Side-chain replacements in a nanobody against ENPP4

Target, human ENPP4: LPPKLLLVSFDGFRADYLKNYEFPHLQNFIKEGVLVEHVKNVFITKTFPNHYSIVTGLYEESHGIVANSMYDAVTKKHFSDSNDKDPFWWNEAVPIWVTNQLQENRSSAAAMWPGTDVPIHDTISSYFMNYNSSVSFEERLNNITMWLNNSNPPVTFATLYWEEPDASGHKYGPEDKENMSRVLKKIDDLIGDLVQRLKMLGLWENLNVIITSDHGMTQCSQDRLINLDSCIDHSYYTLIDLSPVAAILPKINRTEVYNKLKNCSPHMNVYLKEDIPNRFYYQHNDRIQPIILVADEGWTIVLNESSQKLGDHGYDNSLPSMHPFLAAHGPAFHKGYKHSTINIVDIYPMMCHILGLKPHPNNGTFGHTKCLLVDQWCI

Starting nanobody, numbered sequentially along the chain: EVQLVESGGGLVQPGGSLRLSCAASGFTFDDYAMSWVRQAPGKGLEWVADIKQDGSEKDYVDSVKGRFTISRDNAKKSLYLQMNSLRAEDTAVYYCAKESYDILTGYSFDYRGQGTLVTVSS

Predicted structure:
Amino acid sequence: LPPKLLLVSFDGFRADYLKNYEFPHLQNFIKEGVLVEHVKNVFITKTFPNHYSIVTGLYEESHGIVANSMYDAVTKKHFSDSNDKDPFWWNEAVPIWVTNQLQENRSSAAAMWPGTDVPIHDTISSYFMNYNSSVSFEERLNNITMWLNNSNPPVTFATLYWEEPDASGHKYGPEDKENMSRVLKKIDDLIGDLVQRLKMLGLWENLNVIITSDHGMTQCSQDRLINLDSCIDHSYYTLIDLSPVAAILPKINRTEVYNKLKNCSPHMNVYLKEDIPNRFYYQHNDRIQPIILVADEGWTIVLNESSQKLGDHGYDNSLPSMHPFLAAHGPAFHKGYKHSTINIVDIYPMMCHILGLKPHPNNGTFGHTKCLLVDQWCI
Amino acid sequence: EVQLVESGGGLVQPGGSLRLSCAASGFTFDDYAMSWVRQAPGKGLEWVADIKQDGSEKDYVDSVKGRFTISRDNAKKSLYLQMNSLRAEDTAVYYCAKESYDILTGYSFDYRGQGTLVTVSS
């Protein structure tokens, strides 16, 4: 039988939630499988870039999804909402579901994973759901399990995306223990439902399952605002993205715009594109704007009056608050093994190995994840 | 332009009641879930309650359950918070918020008003 893999993302699941809250179902999943306590994600620490990095193994500058809001200076196209299905944005890389379903006697299925409702390199996931946040987890799970169980050619790679705890993290902030405890308990119940459904359908013993996330969440405050309007007139630039990483396209001399912004706040770093720290791997793409502003953790860049989130993400990827976790279970994985840290780009070559796929050129390091796998010798 | 104007705050003794109101304009009120958030002196913002577009579902932070009731009148484009059995820890500036969710930007609160101060004190 061909190896099968289900990749699940719970958006905005901060790594230290595992230590600070109770997860009986997820802890049992981990006990019978593996845990990576911290996954170092890519900068910027936003949803679309990091989900595409998981499935391509590439930094954002290489796969082209460089933010949730983008402008391509060469073609003058704007990417401004979650429903932009123009393959132009996605075609700078080949995600794993495309590679998988081009193999003989294989197909791919997707329940809402970012990009899976787009025909990338003229190839769309064999089975997919158009993105719709009102569709319940149960319905997403029903479709995924139906496709895993009943498709010809067989589905060997499937993805499942859920918006929580990201939505609630924005709403309440991660420091609201009462509300976050309630939200995280519901998520643990969903993980229990997932495992129970896979067992009842006879899929559990021969399916590899990865449960991970794209980023964490940090607390915001009305007392931590950077009002961009107090520093620069709107007429001097086009705003491509606002917070916590603002993307600034100058309308006048770039140096003049930089100088107006440089001393705007001690809680914000202002970078010319060529001065973006090398550790971000966030420079070599035309969709990265000539000036970016990076707010300190917990600070919000605003225009005029505040538009407040109580929690946010997108900050420096060295911050532990921005890191998700990874847990996995299945025939490819050890049982009861814990690992401290991997890079999010390392997940792709590991998945390619599990599925017997030749990875495209990427930034991941297979050696970082080989200790998770039963067929590898770990030192 | 989105405008949210809060009113109804004031000074009240413990155990007392207040009814907060929020008048909304500049957007299609019926299309959005609405919430109340509050900020106690020297503290961060805390979500208090929310209500779906049609009023069918309401949710509350545990500390106010059974004491506060959120409601909306879509014809009047107004949001309300009935606060009963008030306690000293309810002292805060209360803000009305328009909720927004987008997979690209995530969940956000759009605060356009100045808030209304509730002080619970002997």

All structures and binding effects described here come from computation rather than measurement.

Trial 1. Problem: Will the target be bound less tightly after changing binder isoleucine 103 to tryptophan? Solution: No, far more tightly, by prediction. The starting nanobody has no reliable pose, whereas Trp103, in CDR3, lies against target Phe48, Met112, Trp113, Pro114, Tyr131 and Tyr161. Its broad ring probably suits this hydrophobic pocket. This becomes the working design.

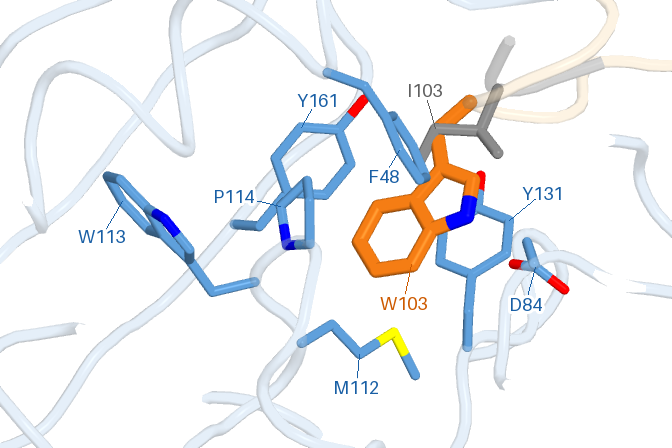
Isoleucine 103 to tryptophan, with the old side chain gray, the new one orange and target residues, including Phe48, Trp113 and Tyr131, blue. Throughout, dashed lines are the polar contacts of just the one model drawn; the text follows the consensus of the predictions, so the two can differ.

Trial 2. Problem: Would I regret ordering tyrosine 101 to asparagine with threonine 105 to tyrosine, both in CDR3? Solution: Probably; predicted binding gets far worse. Tyr101 hydrogen-bonds to target Asp11 and Asp166, and Thr105 touches target Asp81, but the variant cannot be placed reliably. Either replacement could be responsible, and neither is kept.

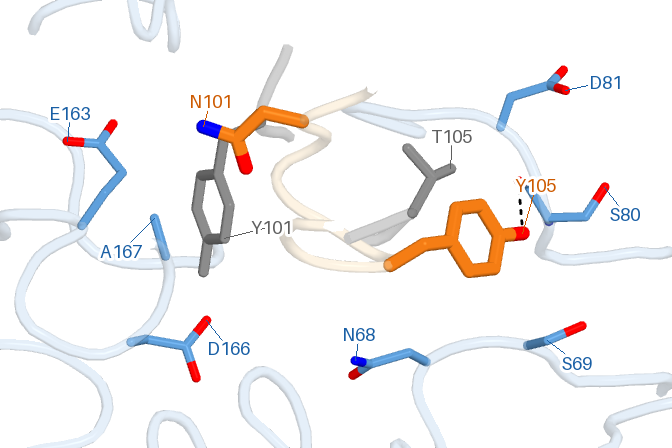
Tyrosine 101 to asparagine and threonine 105 to tyrosine, with target Asp81, Glu163 and Asp166.

Trial 3. Problem: What does binder tryptophan 103 to alanine do to the strength of the complex? Solution: It greatly weakens the modelled complex. Alanine still touches target Phe48, Tyr131 and Tyr161 but misses Met112, Trp113 and Pro114, presumably leaving the pocket underfilled. Trp103 stays.

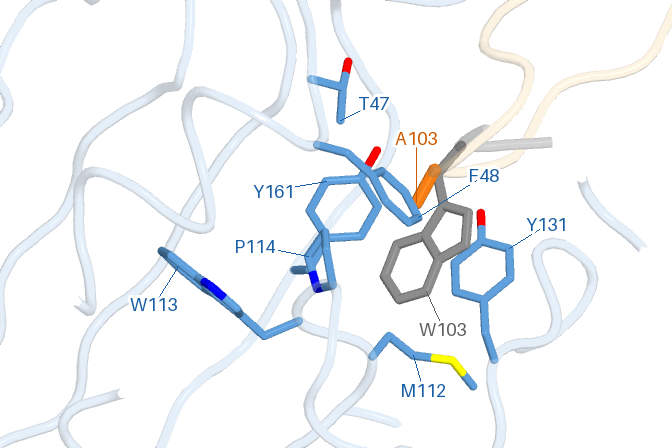
Tryptophan 103 to alanine, with target Met112, Trp113 and Pro114.

Trial 4. Problem: True or false: with lysine 52 to tyrosine, aspartate 59 to tyrosine and aspartate 102 to asparagine, the nanobody binds less well than the working design. Solution: False; it is predicted to bind better. In CDR2, Tyr52 reaches target Lys186, where lysine had no steady partner. Tyr59 trades salt bridges to target Arg182 and Lys186 for packing against Tyr172, Asn179, Arg182 and Val183. CDR3 position 102 still only grazes the target. Aromatic rings may suit this helical surface, though no replacement is isolated. All three are kept.

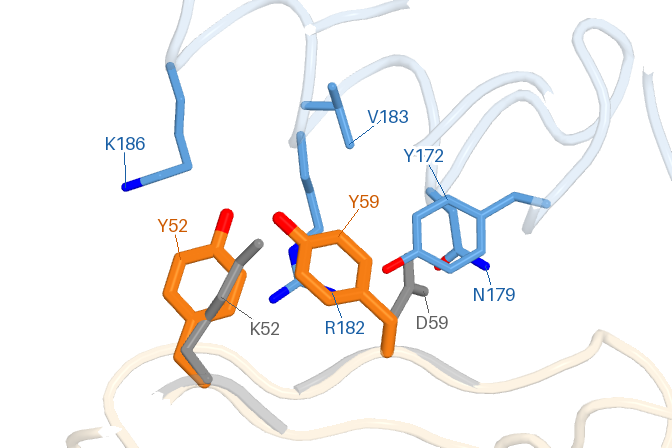
Aspartate 59 to tyrosine and lysine 52 to tyrosine near target Tyr172, Arg182 and Lys186, with the old binder laid onto the new pose.

Trial 5. Problem: Do alanine 33 to serine, tryptophan 103 to isoleucine and tyrosine 111 to histidine leave the binder's affinity intact? Solution: Yes, computed affinity is about the same. CDR1 position 33 has no steady contact either way, and CDR3 position 111 loses a faint touch on target Gln308. Ile103 gives up target Met112, Trp113 and Pro114, while binder Asn102 gains a hydrogen bond to target Asp81. The contacts do not clearly explain this tolerance. The working design stands.

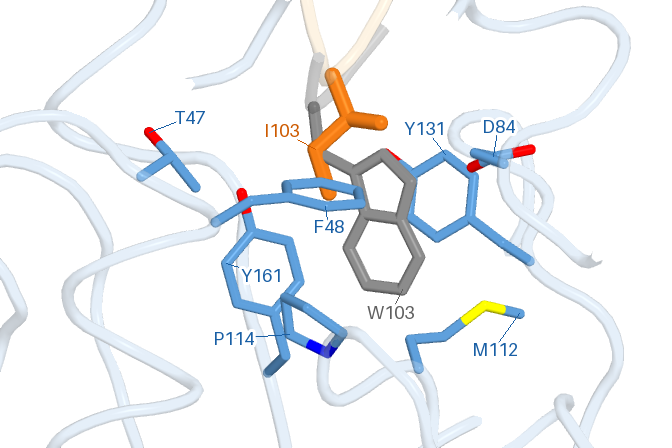
Tryptophan 103 to isoleucine, with target Phe48, Met112 and Pro114.

Trial 6. Problem: Will the target be bound less tightly after changing binder tyrosine 52 to lysine and tryptophan 103 to isoleucine? Solution: Yes, far less tightly in the model. Lys52 loses contact with target Lys186, possibly through charge repulsion, and Ile103 again covers only part of the pocket. Both may contribute, and neither is kept.

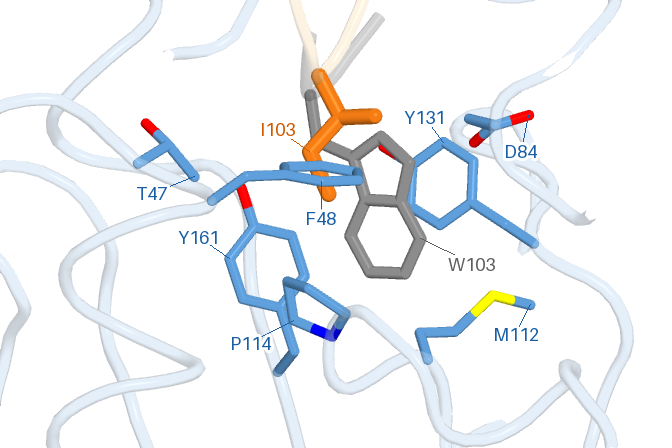
Tryptophan 103 to isoleucine, with target Met112, Tyr131 and Tyr161.

Trial 7. Problem: Would I regret ordering the binder with tyrosine 52 to tryptophan and tyrosine 107 to phenylalanine? Solution: No, predicted binding improves. Trp52 still lies against target Lys186 and adds a hydrogen bond to Tyr172. In CDR3, Phe107 retains contact with target Lys171 without needing a hydroxyl. Binder Trp103 also gains a backbone hydrogen bond to target Tyr131. The credit cannot be divided, and both replacements join the working design.

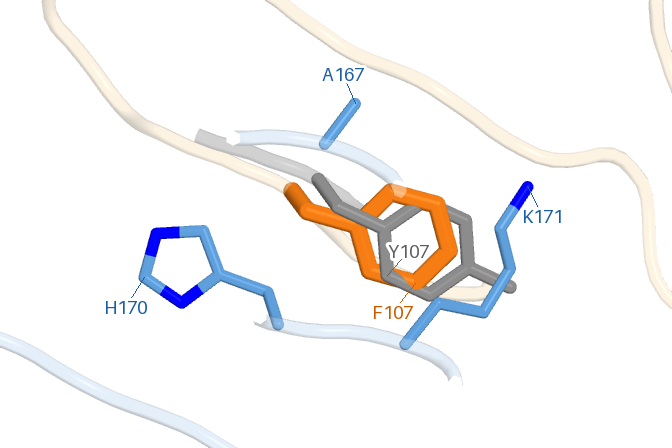
Tyrosine 107 to phenylalanine, with target Ala167, His170 and Lys171.

Trial 8. Problem: What do binder tryptophan 103 to isoleucine and tyrosine 111 to histidine do to the strength of the complex? Solution: They are expected to weaken it. Ile103 loses target Met112, Trp113 and Pro114 and the backbone bond to Tyr131. His111 loses only a glancing contact with target Gln308, so the pocket seems the likelier cause. Both are dropped.

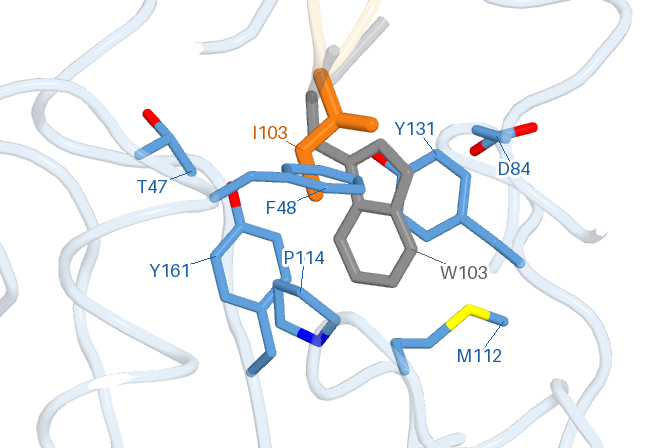
Tryptophan 103 to isoleucine, with target Phe48, Pro114 and Tyr131.

Trial 9. Problem: True or false: with tryptophan 103 to isoleucine, leucine 104 to arginine and tyrosine 111 to histidine, the nanobody binds less well than the working design. Solution: True, according to the prediction. In CDR3, Arg104 adds a salt bridge to target Asp81 and a hydrogen bond to the backbone of Asn68. These apparently cannot offset the losses, which include position 103's contacts with target Met112 and Trp113. None is kept.

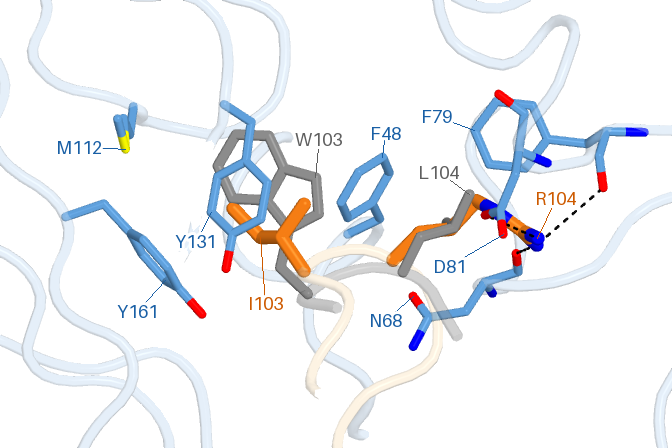
Leucine 104 to arginine and tryptophan 103 to isoleucine, with target Asn68, Asp81 and Met112.

Trial 10. Problem: Do leucine 104 to glutamine and threonine 105 to arginine leave the binder's affinity intact? Solution: Yes, modelled affinity hardly moves. Gln104 hydrogen-bonds to the backbones of target Asn68 and Asp81 but loses Phe79 and Asp84, while Arg105 forms a salt bridge with target Asp81. Polar gains may balance lost packing. The working design is unchanged.

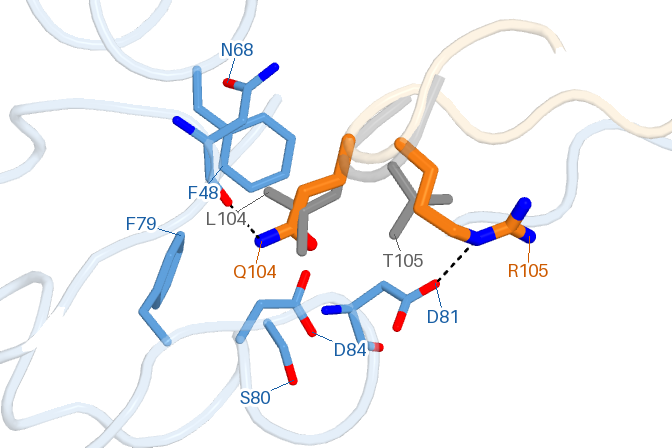
Leucine 104 to glutamine and threonine 105 to arginine, with target Asn68, Phe79 and Asp81.

Trial 11. Problem: Will the target be bound less tightly after changing CDR2 lysine 58 to tryptophan? Solution: Yes, slightly less tightly, as computed. Either residue bonds to target Arg182 through its own backbone, and the ring adds no contact. Elsewhere, binder Trp52 loses its hydrogen bond while framework contacts appear, leaving the cause unclear. Lys58 stays.

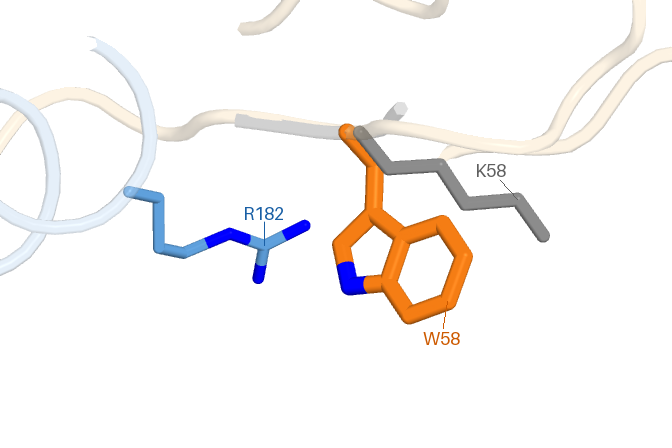
Lysine 58 to tryptophan, with target Arg182.

Trial 12. Problem: Would I regret ordering binder threonine 105 to arginine alone? Solution: Not really; predicted binding is essentially unchanged. Arg105 adds a salt bridge to target Asp81, but binder Leu104 loses its backbone bond to target Asn68, perhaps cancelling the gain. The replacement is not adopted here.

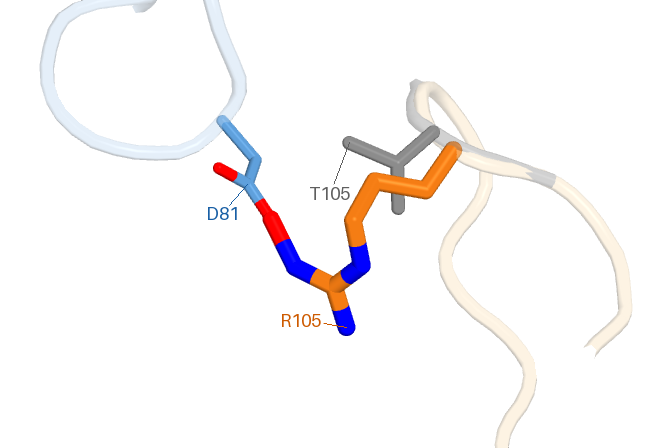
Threonine 105 to arginine, with target Asp81.

Trial 13. Problem: What do binder aspartate 54 to serine, leucine 104 to glutamine and threonine 105 to arginine do to the strength of the complex? Solution: They strengthen it slightly in the model. Gln104 bonds to the backbone of target Asn68, and Arg105 pairs with target Asp81. Only Ser54 distinguishes this from trial 10, yet this CDR2 position has no steady contact before or after, so the small gain lacks a direct explanation. All three are kept.

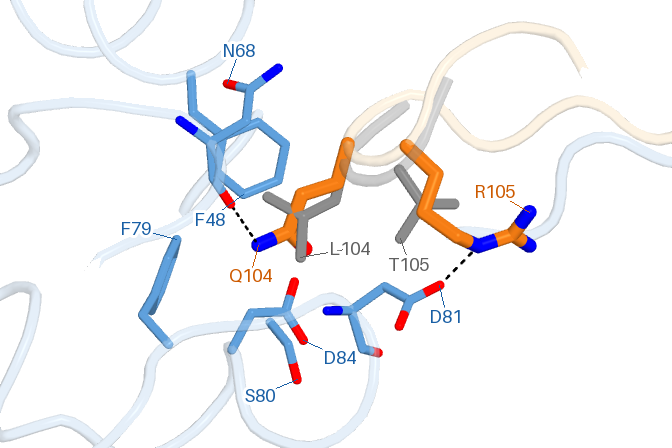
Leucine 104 to glutamine and threonine 105 to arginine, with target Asn68, Ser80 and Asp81.

Trial 14. Problem: True or false: with tryptophan 52 to leucine, the nanobody binds less well than the working design. Solution: False; it is expected to bind about as well. Leu52 only brushes target Lys186 and loses the hydrogen bond to Tyr172. Binder Trp47, Asp50 and Glu99 gain packing against target Lys171, which may compensate. Trp52 stays.

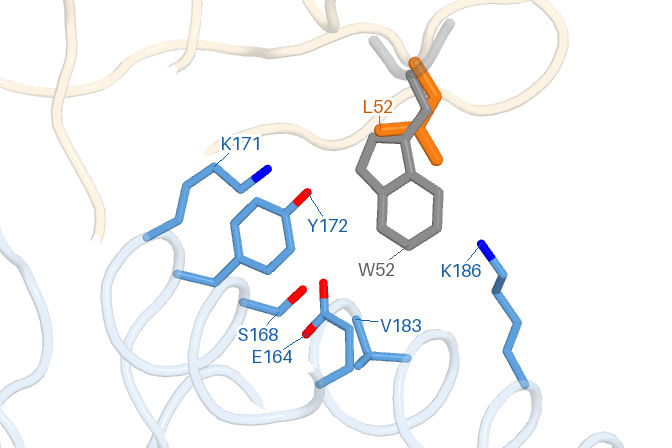
Tryptophan 52 to leucine, with target Lys171, Tyr172 and Lys186.

Trial 15. Problem: Does tyrosine 59 to leucine leave the binder's affinity intact? Solution: No, predicted affinity drops. Leu59 retains target Tyr172, Asn179 and Arg182 but misses Val183, and binder Glu57 loses contacts with target Arg182 and Lys186. The larger, flat ring probably covers this surface better. Tyr59 stays.

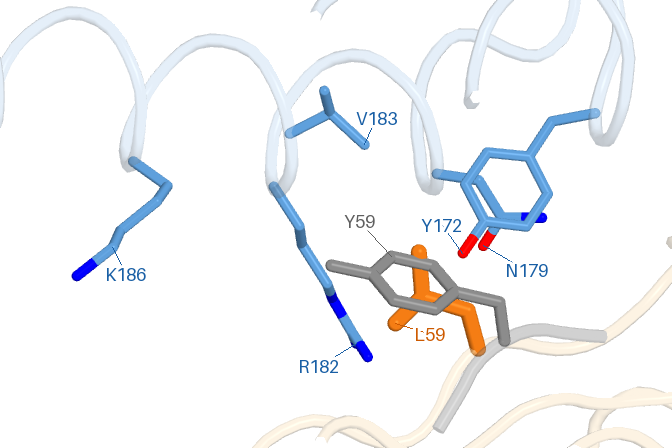
Tyrosine 59 to leucine, with target Tyr172, Arg182 and Val183.

The best design overall, from trial 13, is predicted to bind far better than the start: EVQLVESGGGLVQPGGSLRLSCAASGFTFDDYAMSWVRQAPGKGLEWVADIWQSGSEKYYVDSVKGRFTISRDNAKKSLYLQMNSLRAEDTAVYYCAKESYNWQRGFSFDYRGQGTLVTVSS

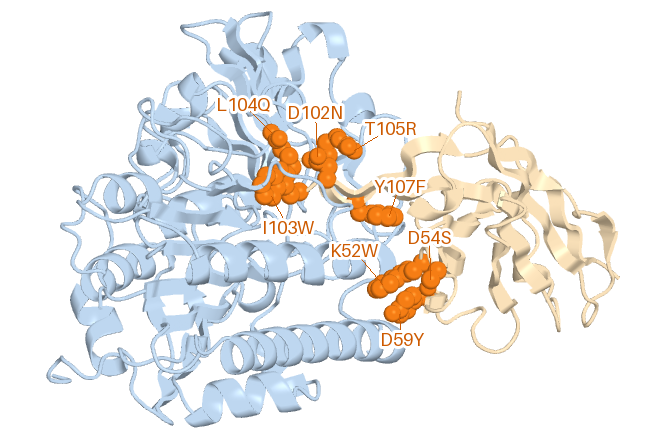
The final complex, with the target pale blue, the binder pale orange and side chains that differ from the start as orange spheres.

The predictions favor tryptophan at binder position 103, filling the target's hydrophobic pocket, and tyrosine at 59, covering the helical surface around target Arg182. Binder Tyr101 hydrogen-bonds to target Asp166, while binder Asp50, Glu99 and Phe107 meet target Lys171 with negative charges and a ring, though none of these is tested alone. Other binder positions are more permissive: 52 accepts tryptophan or leucine, 104 leucine or glutamine, and 105 threonine or arginine, so an extra hydrogen bond or salt bridge need not improve computed binding.

The predictions argue against shrinking binder position 103, which is tolerated in only one combination. They also disfavor leucine at 59, asparagine at 101 together with tyrosine at 105 and, mildly, tryptophan at 58.